The starting design was a 126-residue nanobody (VHH) modelled against a metal-sensitive transcriptional regulator from Methylobacterium, where it lay across a largely hydrophobic helical surface.

Target sequence: MIRRLGRIEGQVRGLRAMVEADRHCLDEIQQIRAMTAALREVGLLIIDQHVTEGLRLAARDQDREAVMADLLRVLRAAMAEAG

Starting nanobody: QVQLVESGGGLVQAGGSLRLSCAVSGRTDGIYLMGWFRQAPGKEREFVATIIVGINLPLYADSVKGRFTISRDTAKNMVFLQMNSLKIEDTALYYCAVIRLVIDSSTGREVLSLYWGQGTQVTVSS

The two are predicted to dock like this:
Amino acid sequence: MIRRLGRIEGQVRGLRAMVEADRHCLDEIQQIRAMTAALREVGLLIIDQHVTEGLRLAARDQDREAVMADLLRVLRAAMAEAG
Amino acid sequence: QVQLVESGGGLVQAGGSLRLSCAVSGRTDGIYLMGWFRQAPGKEREFVATIIVGINLPLYADSVKGRFTISRDTAKNMVFLQMNSLKIEDTALYYCAVIRLVIDSSTGREVLSLYWGQGTQVTVSS
């Protein structure tokens, strides 16, 4: 995850350089699309990590009420982002 | 009540393939997650693959990525696990699981409820 964020930081710096150099707007838009895709990948990794951990904890039946409440919040956030 | 019936387990040689099926019946409205866990003897039950139903997002454990594929038949309320390139360490009892949103009648709160099948045995031999 941190390595992916580092690449996104580089993409932001690249976009800033394009704007400073007055590059064609299509180059800038394409960079924005790449950055958006990269951020969505990070979002999916975050969802994956938390849902997987929540399911592992729920399977053990330990603190199940709290685990399920947290999982519901994460799933609702994930579905709101998609919709 | 949600009911889960797994099928498709069996004995297979390493490198082989199996397809697991799970029929989901009963109270099926409000399902958020459908998928598969497994448990080898003496080990904790572990995540294998799930689908987040609302966004149709498949999730896989690192140990099965690229070898296993989860899919659904929404019309029949079925979930499948295609297992390819099976390894000896894939030997386990495989459980279908569903997480459904329900209303707790005593509090009126929305809560998630977890349902398990009885499991189907997968045995991979060398």

All structures and effects described here were predicted, and none was measured. Residues are numbered sequentially along each chain, not by an antibody scheme.

In CDR1, Y32 rested on target L72, L75 and M79, and L33 on L75. CDR2 spread more widely, with T50 on target L55, I52 on L75, I55 on M79 and A82, L57 on L44, and L59 on D48 and V51. In CDR3, I99, L101, L112 and L114 together covered target A58, M68, L71 and L72, while E110 formed a salt bridge with target R76. Framework residues F37, F47 and W116 met target L55, T52 and A59, respectively. A script chose the mutations, and each step was built on the running best and compared with it.

Step 1 introduced L59Q/I99W/E110I/L112F. Binder L59 had touched target D48 and V51, I99 had touched M68, E110 had paired with R76, and L112 had sat among M68, L71 and L72. The variant scored far below the starting design and could not be placed reliably. Losing the salt bridge and crowding aromatic rings near target M68 were plausible causes, but no single mutation could be blamed.

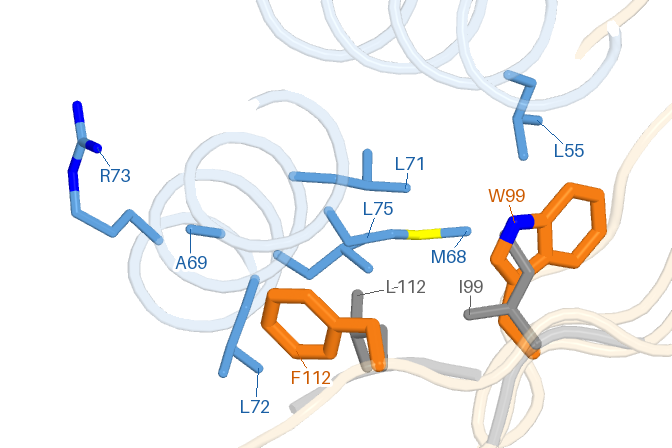
L112F and I99W, laid onto the earlier design's pose near target M68, L71 and L72, with old side chains gray, new ones orange and target residues blue. Throughout, dashed lines are the polar contacts of just the one model drawn; the text counts only contacts that most of the models share.

Step 2 tested L59F alone, exchanging the leucine on target D48 and V51 for an aromatic residue. The calculation disfavored it. No dependable pose emerged, so contacts could not explain why a larger hydrophobic group fared worse in this background.

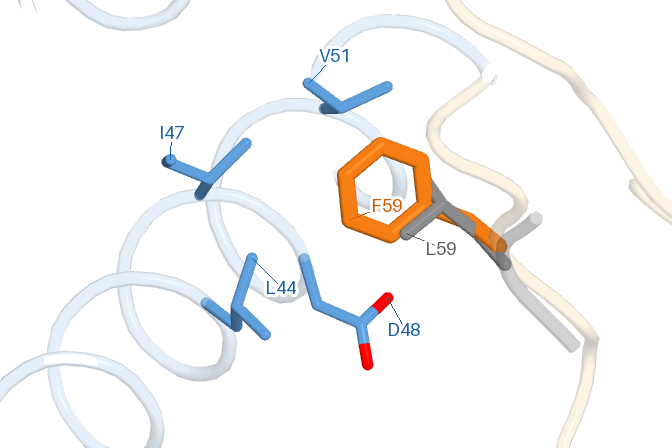
L59F beside target L44, I47, D48 and V51.

In step 3, L112Q replaced the CDR3 leucine that lay against target M68, L71 and L72. The mutation was predicted to be very harmful, and the binding geometry became uncertain. An amide probably suited this greasy patch poorly, since it would give up water without finding hydrogen-bond partners among those side chains.

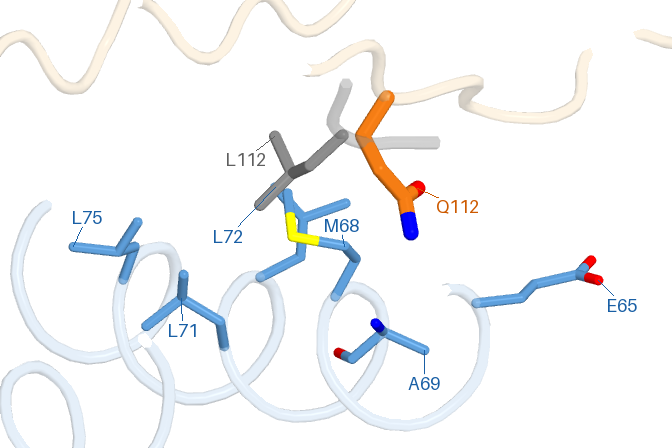
L112Q with target M68, L71, L72 and their neighbours.

Step 4 combined G54D/L59S in CDR2, where G54 had only grazed target M79 and L59 had covered D48 and V51. The pair was expected to reduce affinity and gave no trustworthy pose. Serine may have left target V51 uncovered, or aspartate may have strained a loop that relied on glycine's flexibility.

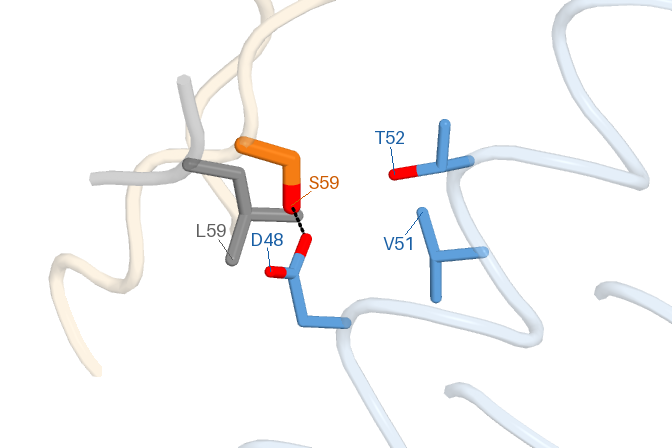
L59S near target D48, V51 and T52.

Step 5 made L59F/S113K, changing the leucine on target D48 and V51 along with a CDR3 serine that had no lasting target contact. This variant scored above the starting design and became the running best. F59 kept the leucine's partners and added target I47, while K113 found no regular partner. Elsewhere, binder I52 reached target M79 and binder K65 formed a salt bridge with D48, although binder I55 left target A82 and binder L114 left M68. Comparison with step 2 showed that S113K made the difference when F59 was present, perhaps indirectly through loop shape or charge. Whether it would have helped alone was not tested.

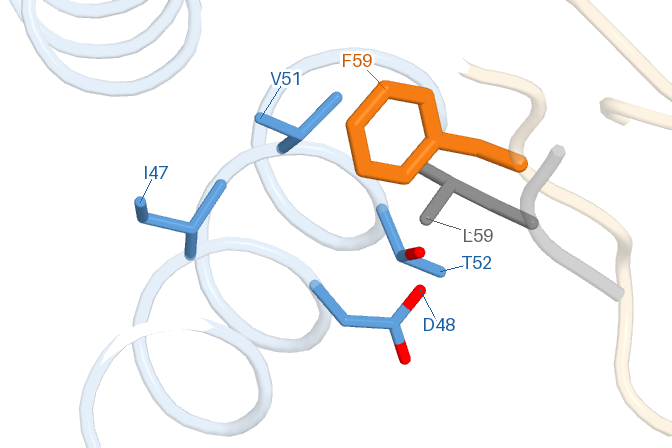
L59F with target I47, D48, V51 and T52.

Step 6 applied L114M to a CDR3 leucine that now lay on target A58 and Q62. The mutation was predicted to be helpful and was carried forward. M114 retained both contacts and also reached target M68, suggesting that its longer, unbranched side chain spanned this site better than leucine.

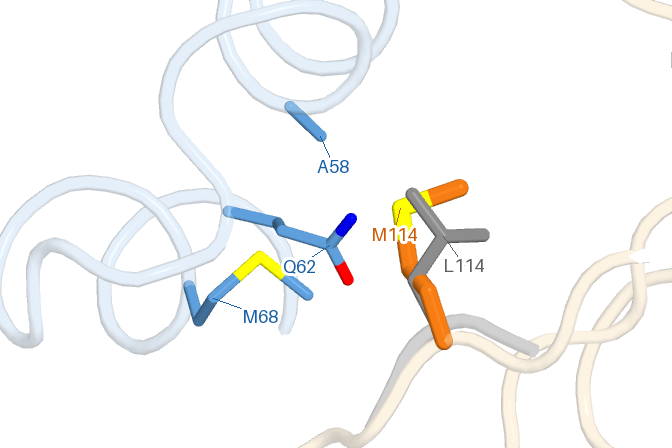
L114M among target A58, Q62 and M68.

In step 7, L101M made the same exchange at the CDR3 leucine touching target L72. It was predicted to be harmless but no improvement, so the running best was unchanged. M101 held no persistent contact, which implied that this position contributed little, perhaps because binder Y32 and L112 also covered target L72.

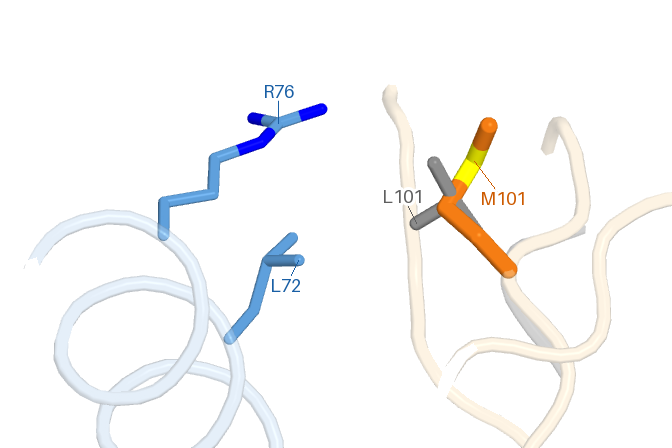
L101M near target L72 and R76.

Step 8, I52V, shortened a CDR2 side chain resting on target L75 and M79. The variant scored about level with the running best and was not kept. V52 held M79 but lost L75, while binder Y32 picked up target L75 and binder L57 met A78. These adjustments may have offset the missing carbon.

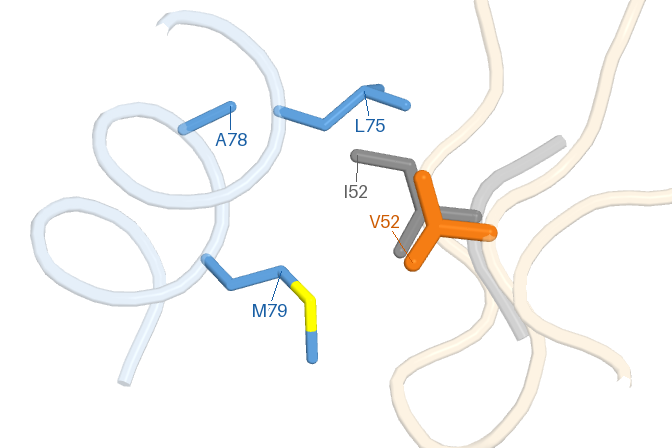
I52V beside target L75, A78 and M79.

Step 9 brought in T50I/L57Y. Binder T50 had pressed against target L55, whereas L57 by now only brushed A82. The calculation strongly disfavored the pair and left its placement unresolved. Both mutations added bulk to CDR2, so crowding was possible, but this step could not separate their effects.

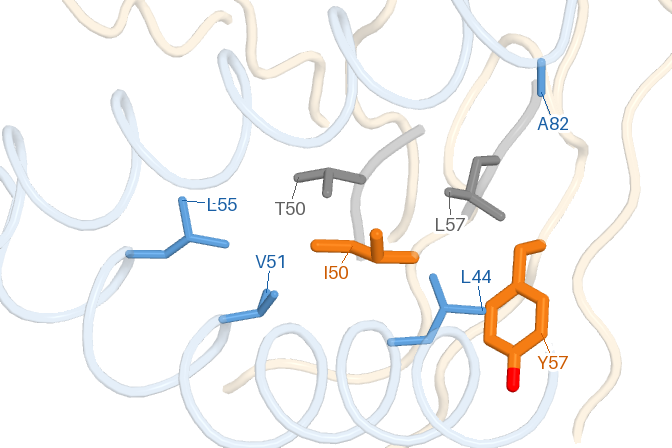
T50I and L57Y with target L44, V51, L55 and A82.

Step 10 tried F59R/L101I, altering the ring on target I47, D48 and V51 and the leucine on target L72. The combination was expected to reduce affinity greatly, and no reliable complex was obtained. Arginine could in principle pair with target D48, but it may have covered I47 and V51 poorly. A cost from the beta-branched I101 could not be excluded.

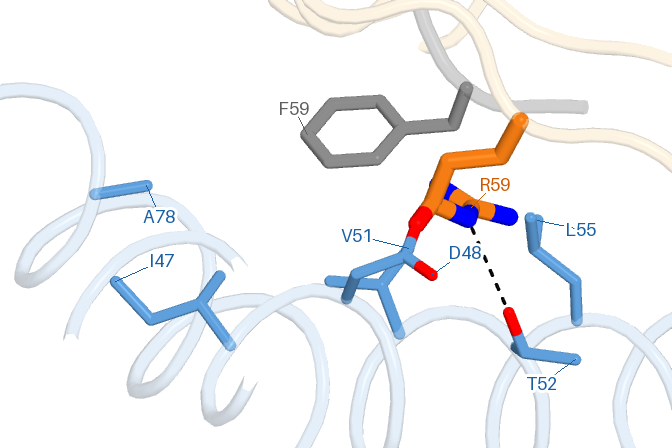
F59R with target I47, D48, V51 and surrounding residues.

In step 11, R109F replaced a CDR3 arginine that had no consistent contact with the target. It scored far below the running best, with no credible pose. The contacts did not explain this, although an effect on loop conformation or overall charge was conceivable.

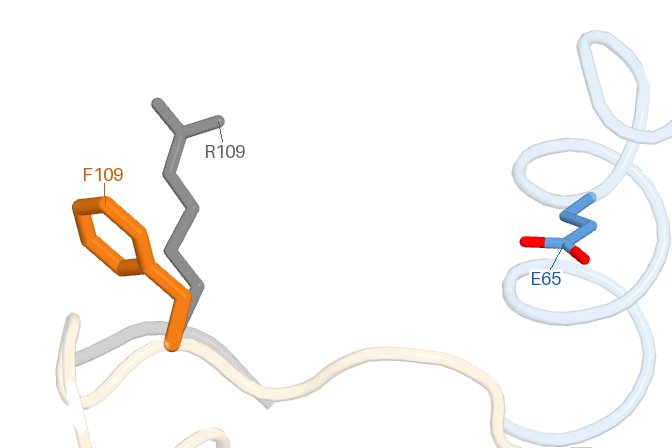
R109F near target E65.

Step 12 took T50I on its own, at the threonine against target L55. The mutation was predicted to be severely harmful, again without a well-defined pose. It was therefore sufficient for a loss like that of step 9, leaving the effect of L57Y unknown. Isoleucine puts an ethyl group where threonine has a hydroxyl, so either the small size or the hydroxyl itself probably mattered.

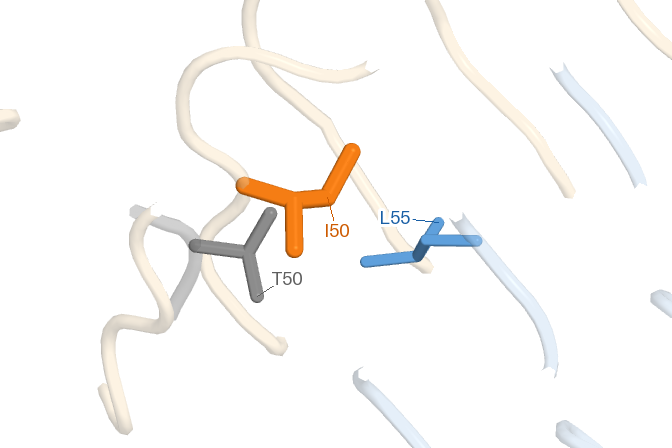
T50I beside target L55.

Step 13 introduced L33W/F59K/I99M/L112Y. Binder L33 had contacted target L55 and L75, F59 had covered I47, D48 and V51, I99 had skimmed L55 and L71, and L112 had rested on L71 and L72. The set was heavily disfavored by the calculation, and its contacts could not be assigned. A charge at position 59 and the loss of L112 echoed earlier unfavorable variants, but the individual contributions were unresolved.

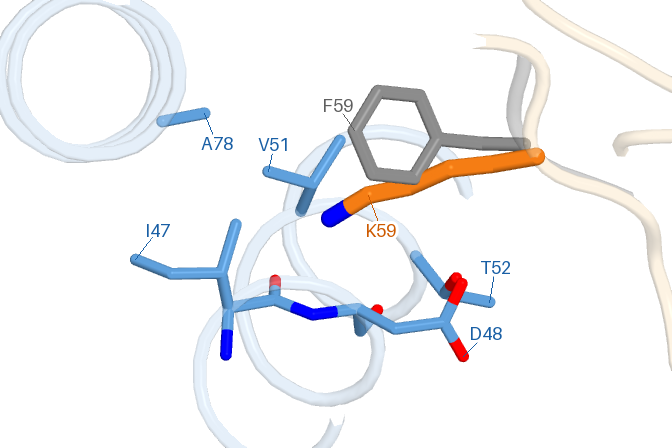
F59K, laid onto the earlier design's pose, near target I47, D48 and V51.

Step 14 made Y32M/T50N/F59Y/L112F. Binder Y32 had lain on target L72 and M79, T50 on L55, F59 on I47, D48 and V51, and L112 on L71 and L72. The variant scored far below the running best and had no convincing placement. The changes at T50 and L112 were reasonable suspects, since each position had been sensitive when mutated alone, though these particular substitutions were never isolated.

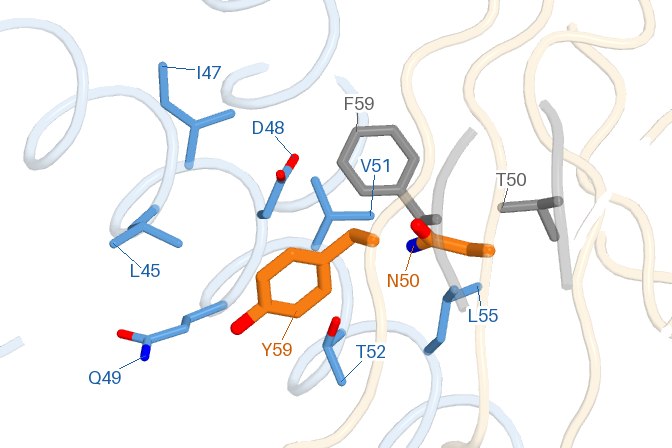
F59Y and T50N with target I47, D48, V51, T52 and L55.

In step 15, M114A cut back the side chain that spanned target A58, Q62 and M68. This was expected to reduce affinity sharply. Although the pose was too uncertain to inspect, a methyl group was unlikely to bridge those residues. The order of methionine over leucine over alanine was consistent with a need for reach.

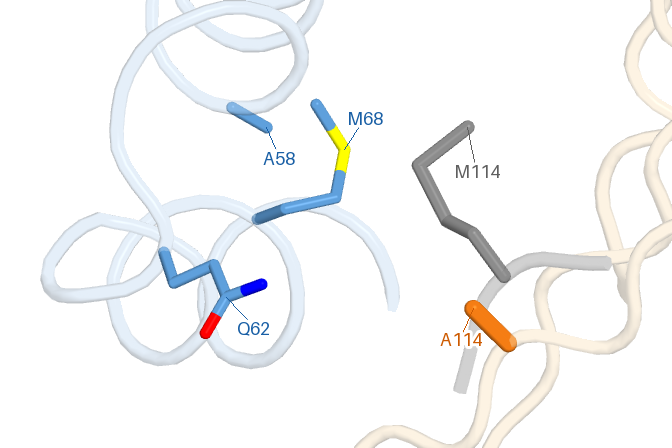
M114A with target A58, Q62 and M68.

Step 16 combined Y32E/L33F/N56D/R100K. Binder Y32 had touched target L72 and M79, and L33 had touched L55 and L75, while N56 and R100 had no stable target partners. The calculation favored the set, which became the running best. F33 kept target L55 and L75 and added L71, and E32 lay against L75, presumably through its methylene groups. D56 and K100 still made no lasting contact. Binder F47 gained target R56, and binder I52 lost M79. A phenyl ring filling the space among the target leucines was a plausible explanation, but the gain could be assigned only to the mutations together.

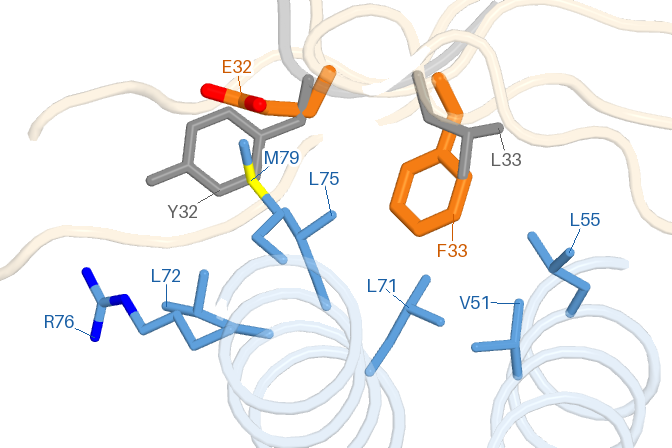
L33F and Y32E near target L55, L71, L72, L75 and M79.

The best design overall came from step 16 and carried Y32E/L33F/N56D/L59F/R100K/S113K/L114M. It scored far above the starting design, and its interface was predicted with moderate confidence.

Final nanobody: QVQLVESGGGLVQAGGSLRLSCAVSGRTDGIEFMGWFRQAPGKEREFVATIIVGIDLPFYADSVKGRFTISRDTAKNMVFLQMNSLKIEDTALYYCAVIKLVIDSSTGREVLKMYWGQGTQVTVSS

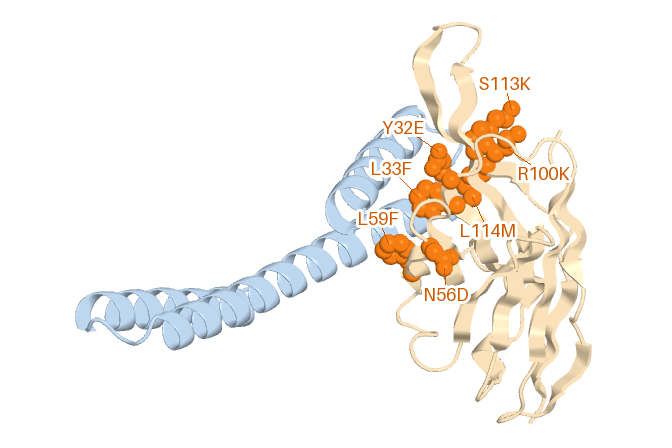
The whole final complex, with the target pale blue, the binder pale orange and side chains that differ from the start as orange spheres.

Taken together, the predictions favored a binder that covered the target's helical patch of L55, M68, L71, L72, L75 and M79 with hydrophobic side chains of suitable size. The clearest preferences were for leucine at binder position 112 against target L71 and L72, a long, flexible methionine at 114 across A58, Q62 and M68, and a small threonine at 50 against L55. Phenylalanine was favored at 33, among the target leucines, and at 59, over D48 and V51, but each only in combination with other mutations. Around this core, the final model placed salt bridges from binder E44, K65 and E110 to target R60, D48 and R76, respectively, although none was tested separately. Binder positions 52 and 101 tolerated the conservative changes I52V and L101M.

The calculations argued against a polar amide at 112, truncation at 114 and isoleucine at 50. Variants with an aromatic residue at 112, or a polar or charged one at 59, were also disfavored, though these always carried other changes. Finally, the predictions favored keeping arginine at 109 and pairing F59 with lysine at 113, so CDR3 residues without steady target contacts could not be assumed free to vary.